Engineer: The target is coenzyme PQQ synthesis protein D (PqqD) from Paenibacillus.

Target sequence: MASYIHKEKFEVLELDGESVILNADAFMVTTLNEVGSFCWSLLHEPCTIRQMIQTVQTHYAVEDESIEQDIEQFVTHLMDCGLIRHAS

Starting minibinder: MFIGIESSPPFGYLKNEKFPFSEEEFFYLRELMSLAKSDDKDYLRALLANIDEFEKEFEKKYSDEEYKKERRVLRKVFKAIKKKIEKKLNQ

Folding the sequences together gives this model.
């Protein structure tokens, strides 16, 4: 089962529960809303998509099944931006 | 904050965008964040003054409407850096 972890080379600023991630090597900035920042915080340690879904559902008491697809898309976007890697 | 409304924005909003600044300006921003981790209060006070001046220059240089979203992100960056410095100065 694949797990993910964020790369440690980025400067991260947090304000009011939101995050700004600076990727100096790519000359890019990424902004995360409150829920995205929470998910990002879980990636300080290896985390599977299933673990992330369960944690978000518990933390926000979410009954909306679309949260699973949203988390999968979010992880895919983080991978595409080069912000996370497979933990191995 | 209007919690009932703002607590239900689209999940996991992620916006990845190129900075409108030169590489030197972007590098300086990154260095500011590193320097803000200092424990030297006199240094941090001087840094606050420098940040205010850089913020004014960034806002003036990138004032066109096409940079509106980028300016909003950069305001958050400067606000967050200054807030970290001010917190250390009050310790």
């Amino acid at each position: 089962m694949a797990s993910y972890i964020h790369k440690e080379k980025f400067e991260v600023l947090e304000l009011d529960g939101e995050s700004v991630i600076l990727n100096a090597d790519a000359f890019m900035v990424t902004t995360l809303n409150e829920v995205g920042s929470f998910c990002w915080s879980l990636l300080h340690e290896p985390c599977t998509i299933r673990q992330m879904i369960q944690t978000v559902q518990t933390h926000y008491a979410v009954e909306d099944e679309s949260i699973e697809q949203d988390i999968e898309q979010f992880v895919t976007h983080l991978m595409d931006c080069g912000l996370i890697r497979h933990a191995s | 904050m209007f919690i009932g409304i703002e607590s239900s924005p689209p999940f996991g909003y992620l916006k990845n965008e190129k900075f409108p600044f030169s590489e030197e300006e972007f590098f300086y921003l990154r260095e500011l964040m590193s320097l803000a981790k200092s424990d030297d209060k006199d240094y941090l006070r001087a840094l606050l003054a420098n940040i205010d001046e850089f913020e004014k220059e960034f806002e003036k240089k990138y004032s066109d409407e096409e940079y509106k979203k980028e300016r909003r992100v950069l305001r958050k960056v400067f606000k967050a850096i200054k807030k970290k410095i001010e917190k250390k100065l009050n310790q």

Analyst: All structures and binding effects discussed here are computed predictions rather than measurements.

Engineer: What does K18I do to the binder?

Analyst: It is predicted to be tolerated, and the starting design remains our reference, the best so far. On the binder's strand, Lys18 touches target Met28, while the branched, nonpolar isoleucine also reaches Thr30, His77 and Cys81. However, the binder shifts and its Pro10 and Tyr13 lose hydrogen bonds to target Asn33, which may cancel any benefit.

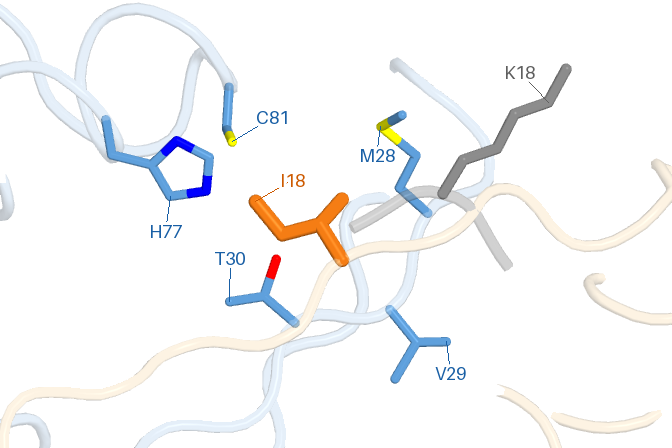
K18I, with the old side chain in gray overlaid on the new pose, the new one in orange, and target Met28, Thr30, His77 and Cys81 in blue. The close-ups each come from a single predicted structure, whose polar contacts are dashed; some don't hold up in repeat predictions, and the text doesn't count them.

Engineer: What about F11L with E23A?

Analyst: The modelled interface is about as good as before, so the reference stays. The binder's loop residue Phe11 lies against target Val35, Cys39, Ile67, Asp70 and Ile71, whereas leucine only grazes Met28. In the binder's first helix, Ala23 loses the contact Glu23 makes with target Phe27. This mutant sits differently, making either swap hard to interpret.

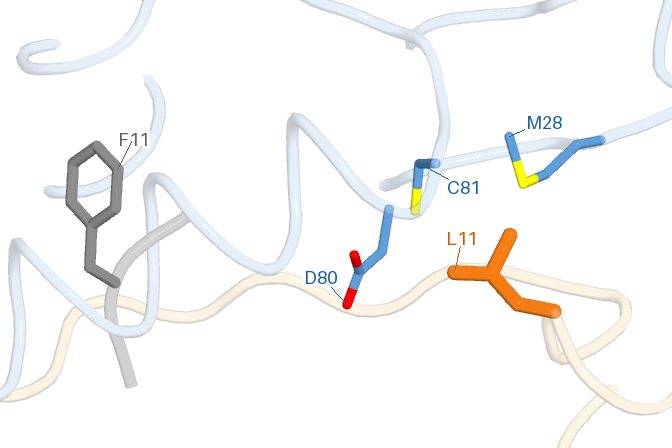
F11L, with the old binder overlaid on the new pose, near target Met28, Asp80 and Cys81.

Engineer: And F11S with S22P?

Analyst: That brings a large predicted gain and becomes the reference. Small, polar Ser11 gives up the ring's contacts and just brushes target Asp70 and Gln73, while binder Tyr13 gains contacts with target Val35, Gly36 and Asp70. Binder position 22 has no lasting target contact either way. Removing the ring may let the loop resettle, and proline may stiffen the approach to the helix, but their contributions can't be separated.

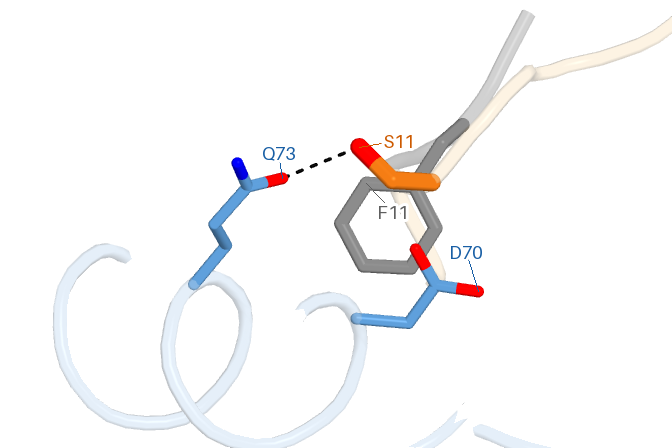
F11S, with the old binder overlaid on the new pose, beside target Asp70 and Gln73.

Engineer: How do N16I and E17S fare on the strand?

Analyst: This mutant is expected to be a stronger binder, and both swaps carry forward. Binder Asn16 hydrogen-bonds to target Thr30 and touches Met28 and Cys81; isoleucine instead rests against Thr30, Leu32 and His77. The backbone at binder position 17 switches partners from target Val29 to Thr31. The strand thus slides along the target, plausibly into an alignment that suits a hydrophobic side chain at 16.

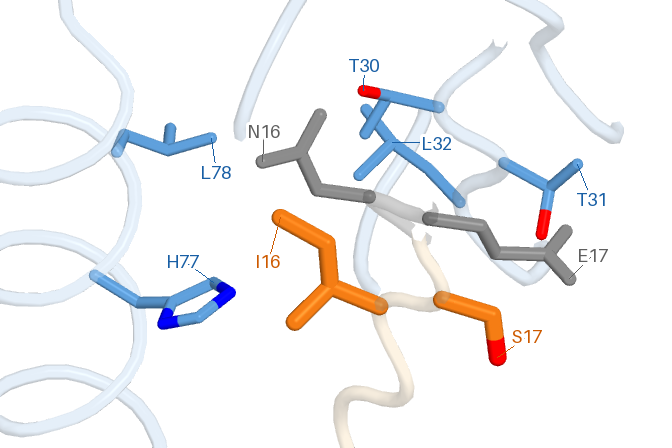
N16I and E17S, with the old binder overlaid on the new pose, by target Thr30, Thr31, Leu32 and His77.

Engineer: What happens with S17I?

Analyst: The modelled interface deteriorates sharply, so serine stays. The backbone bond at 17 returns from target Thr31 to Val29, and binder Leu14 loses target Gly36 and Cys39. Since glutamate also pairs with Val29, a small side chain here may favor the newer alignment.

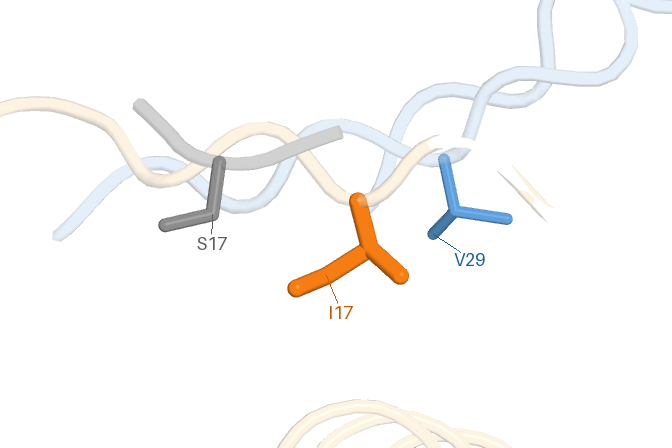
S17I, with the old binder overlaid on the new pose, beside target Val29.

Engineer: What about combining L14V and F19Q?

Analyst: The pair is predicted to be damaging and is dropped. Binder Leu14 nestles among the target's helical residues Val35, Gly36, Cys39, Asp70, Ile71 and Phe74. Valine adds a backbone bond to Asp70 but loses Gly36, Cys39 and Ile71, suggesting it is too short for the pocket. Binder Gln19 keeps the backbone bond to target Val29, though losing that ring may also matter.

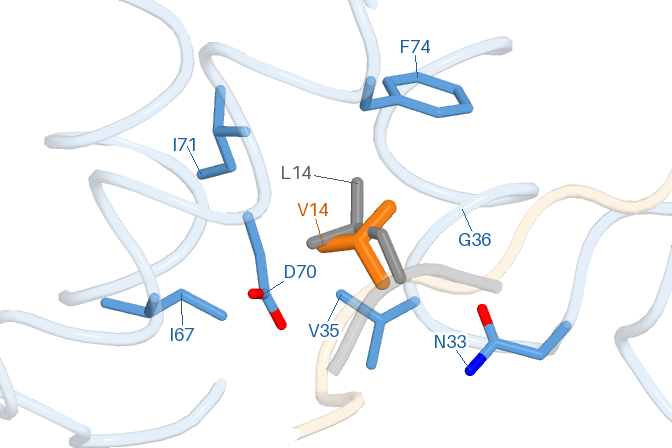
L14V among target Val35, Gly36, Asp70, Ile71 and Phe74.

Engineer: And I5F with F27W?

Analyst: These are predicted to be tolerated, leaving the reference unchanged. Binder position 5 makes no stable target contact with either residue. The binder's Phe27 touches the target's own Phe27, and the larger tryptophan also reaches target Ala24, without evident benefit.

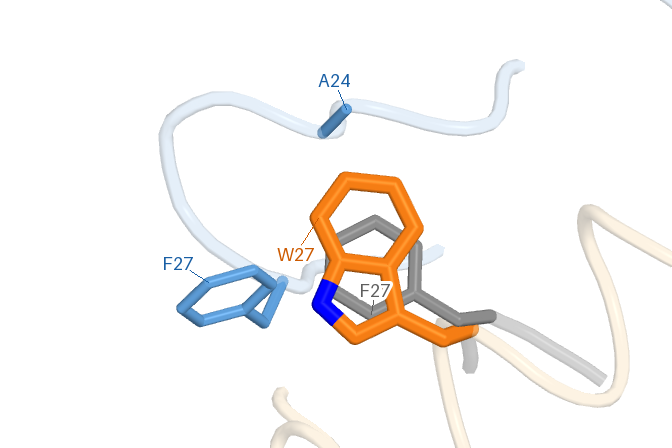
F27W beside target Ala24 and Phe27.

Engineer: How does I3V with F26Y compare?

Analyst: It is expected to be a much weaker binder, so neither swap is kept. Binder position 3 stays out of the interface. Phe26, in the first helix, fits against target Leu22, Asn23, Ala24, Phe27, Met28 and Val29, but tyrosine retains only Phe27 and Met28 as the binder shifts. The added hydroxyl may not fit this snug site, although its effect isn't isolated.

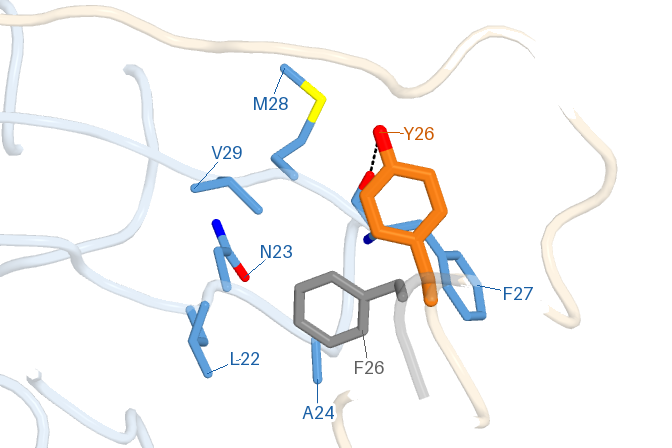
F26Y with target Leu22, Asn23, Ala24, Phe27, Met28 and Val29.

Engineer: What comes of P10G and K37R?

Analyst: A predicted loss, and the reference holds. Binder Pro10 touches target Gln73; glycine instead makes a backbone bond to target Asp70, while binder Tyr13 loses its own. Binder Arg37 preserves lysine's salt bridge to target Glu11. Glycine may loosen the loop, but arginine could share the blame.

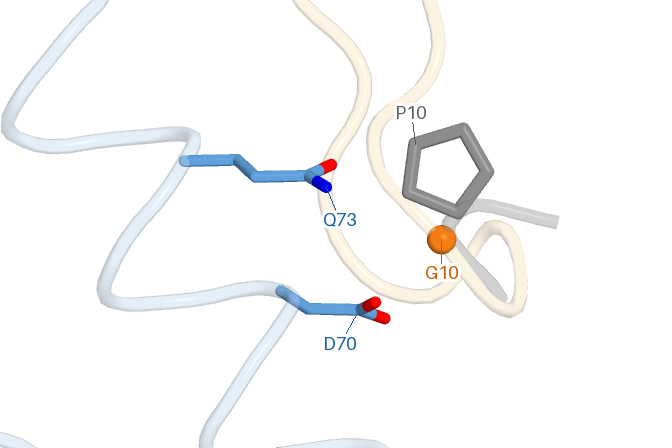
P10G near target Asp70 and Gln73.

Engineer: What about M33V alone?

Analyst: It is predicted to be advantageous and becomes the reference. At this position in the first helix, methionine and valine both touch target Glu11 and Leu13, so the contacts don't explain the gain. Perhaps the compact valine covers the same patch with less flexibility to lose.

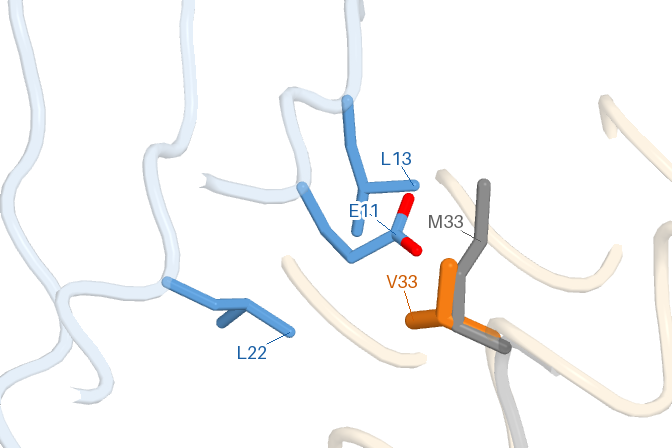
M33V beside target Glu11, Leu13 and Leu22.

Engineer: And E66K with A80L?

Analyst: Together they are predicted to destabilize the complex greatly, and are discarded. Binder position 66 has no persistent target contact before or after. In the third helix, Ala80 sits against target Leu13, whereas leucine meets Glu18 and Val20. Binder Lys76 loses target Val20, and binder Ser11 and Tyr13 lose their bonds to target Asp70. Extra bulk may displace the helix, though the charge reversal could contribute.

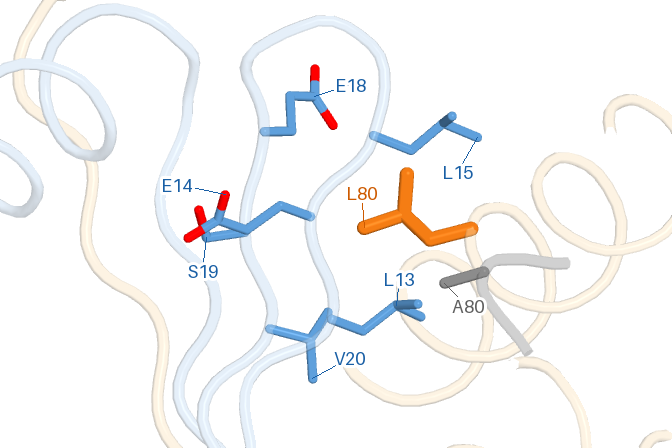
A80L near target Leu13, Leu15, Glu18 and Val20.

Engineer: What do P20L and F21K do?

Analyst: The predicted loss is large, so the reference stands. There, binder Pro20 touches target Met28, while binder Phe21 pairs its backbone with target Phe27 and leans on Val29. The mutant can't be placed reliably, so its contacts are unknown. Losing proline's rigidity while introducing a charge may unsettle the end of the strand.

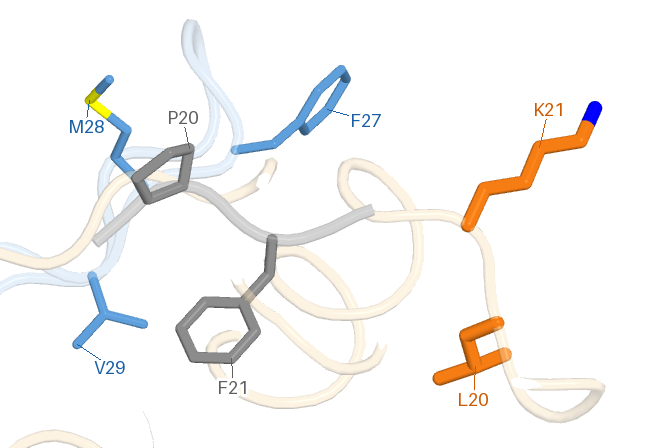
P20L and F21K, overlaid on the earlier pose, by target Phe27, Met28 and Val29.

Engineer: How about V33I with K76R?

Analyst: This mutant is expected to be a weaker binder and isn't kept. Binder Ile33 adds target Leu22 to valine's contacts. Binder Arg76 keeps the salt bridge to target Glu18 but loses lysine's contacts with Leu15 and Val20. Lysine's hydrocarbon stem may matter, or position 33 may prefer less bulk, as M33V also suggests.

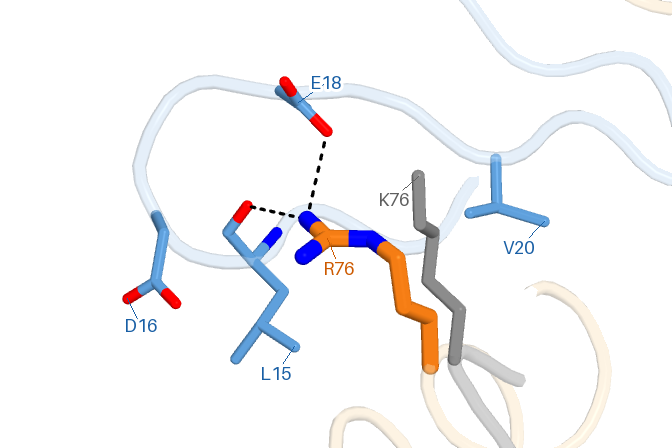
K76R beside target Leu15, Asp16, Glu18 and Val20.

Engineer: What does S34I change?

Analyst: The modelled interface holds level, and the reference stays. Binder Ser34 has no regular target contact, and isoleucine merely skims target Glu11, probably too peripheral a contact to help.

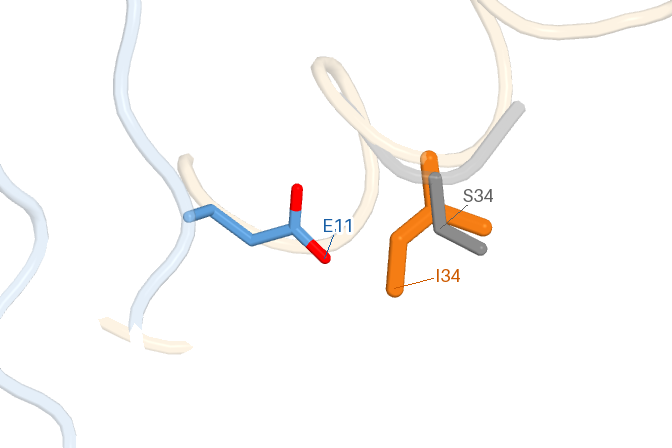
S34I near target Glu11.

Engineer: And K15E with L29G?

Analyst: They are predicted to be severely damaging, so neither carries forward. Binder Lys15 lies against target Asn33 and bonds to it through the backbone; glutamate loses all of that. Gly29 loses leucine's light contacts with target Leu22 and Val29, and may weaken the binder's first helix. Either swap could underlie the accompanying loss of binder Tyr13's bonds to target Asn33 and Asp70.

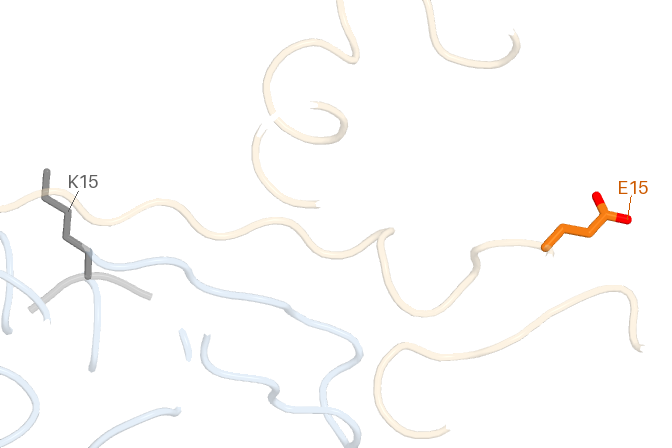
K15E, with the old binder overlaid on the new pose and no target residue close enough to draw.

Engineer: How does P10E fare?

Analyst: It is predicted to be tolerated, without replacing the reference. By now binder Pro10 has no consistent target contact, and glutamate makes none either. Binder Ser11 and Leu14 lose contact with target Asp70 at little apparent cost, so proline seems dispensable here.

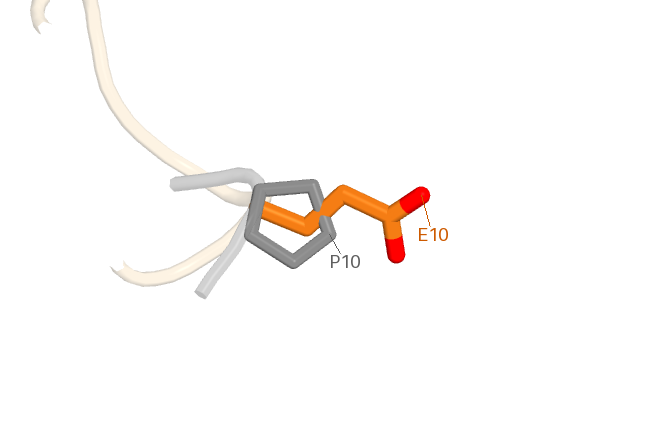
P10E, with no target residue close enough to draw.

Engineer: What about F21L?

Analyst: There is no clear predicted gain or loss, so binder Phe21 stays. Leucine keeps the backbone bond to target Phe27 but no longer touches Val29. Binder Pro20 loses target Met28, while binder Ser17 gains a hydrogen bond to target Thr31. The ring appears optional when the backbone pairing survives.

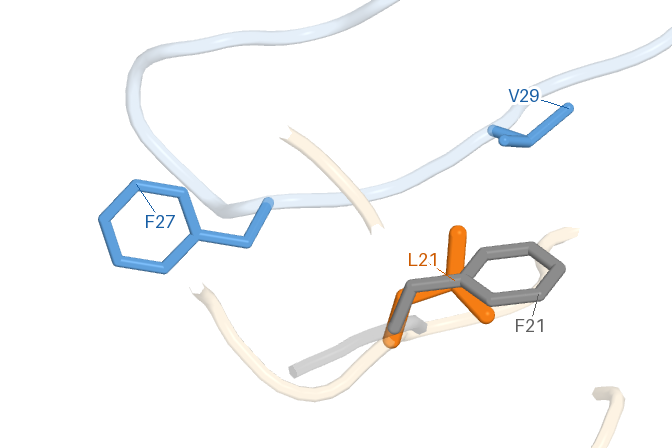
F21L beside target Phe27 and Val29.

Engineer: Which design comes out best overall?

Analyst: The one carrying F11S, S22P, N16I, E17S and M33V. It is expected to be a much stronger binder than the start, and its interface is confidently predicted.

Final sequence: MFIGIESSPPSGYLKISKFPFPEEEFFYLRELVSLAKSDDKDYLRALLANIDEFEKEFEKKYSDEEYKKERRVLRKVFKAIKKKIEKKLNQ

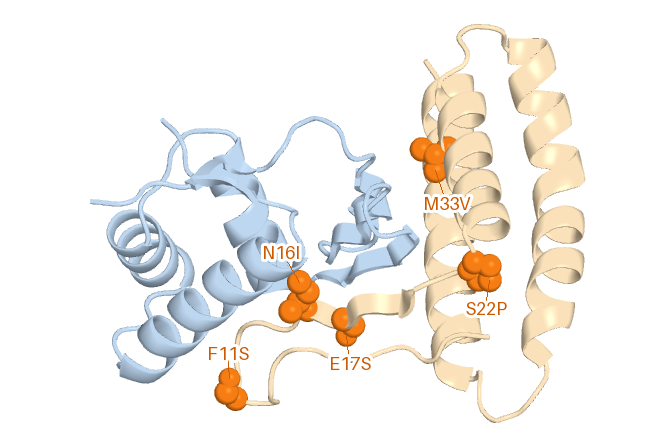
The final complex, with the target in pale blue, the binder in pale orange and side chains that differ from the start as orange spheres.

Engineer: What does this target want from a binder?

Analyst: The predictions favor an extended backbone pairing, with binder positions 15, 17, 19 and 21 bonded to target Asn33, Thr31, Val29 and Phe27 respectively. That alignment comes with hydrophobic Ile16 and small Ser17 in the binder. Around it, they favor binder Leu14 filling the pocket between the target's helices, Phe26 against target Leu22 and Val29, and compact Val33 by target Leu13. Binder Lys37 and Lys76 supply positive charges for target Glu11 and Glu18, and binder Ser11 and Pro22 are favored as a pair.

The clearest thing to avoid in the binder is isoleucine at 17. Less certainly, since these come from paired swaps, the predictions disfavor shortening Leu14, adding a hydroxyl at 26, enlarging Ala80, replacing Lys15 with glutamate or Lys76 with arginine, putting glycine at 10 or 29, and combining Leu20 with Lys21. Extra hydrophobic bulk at 27 or 34 brings no predicted gain.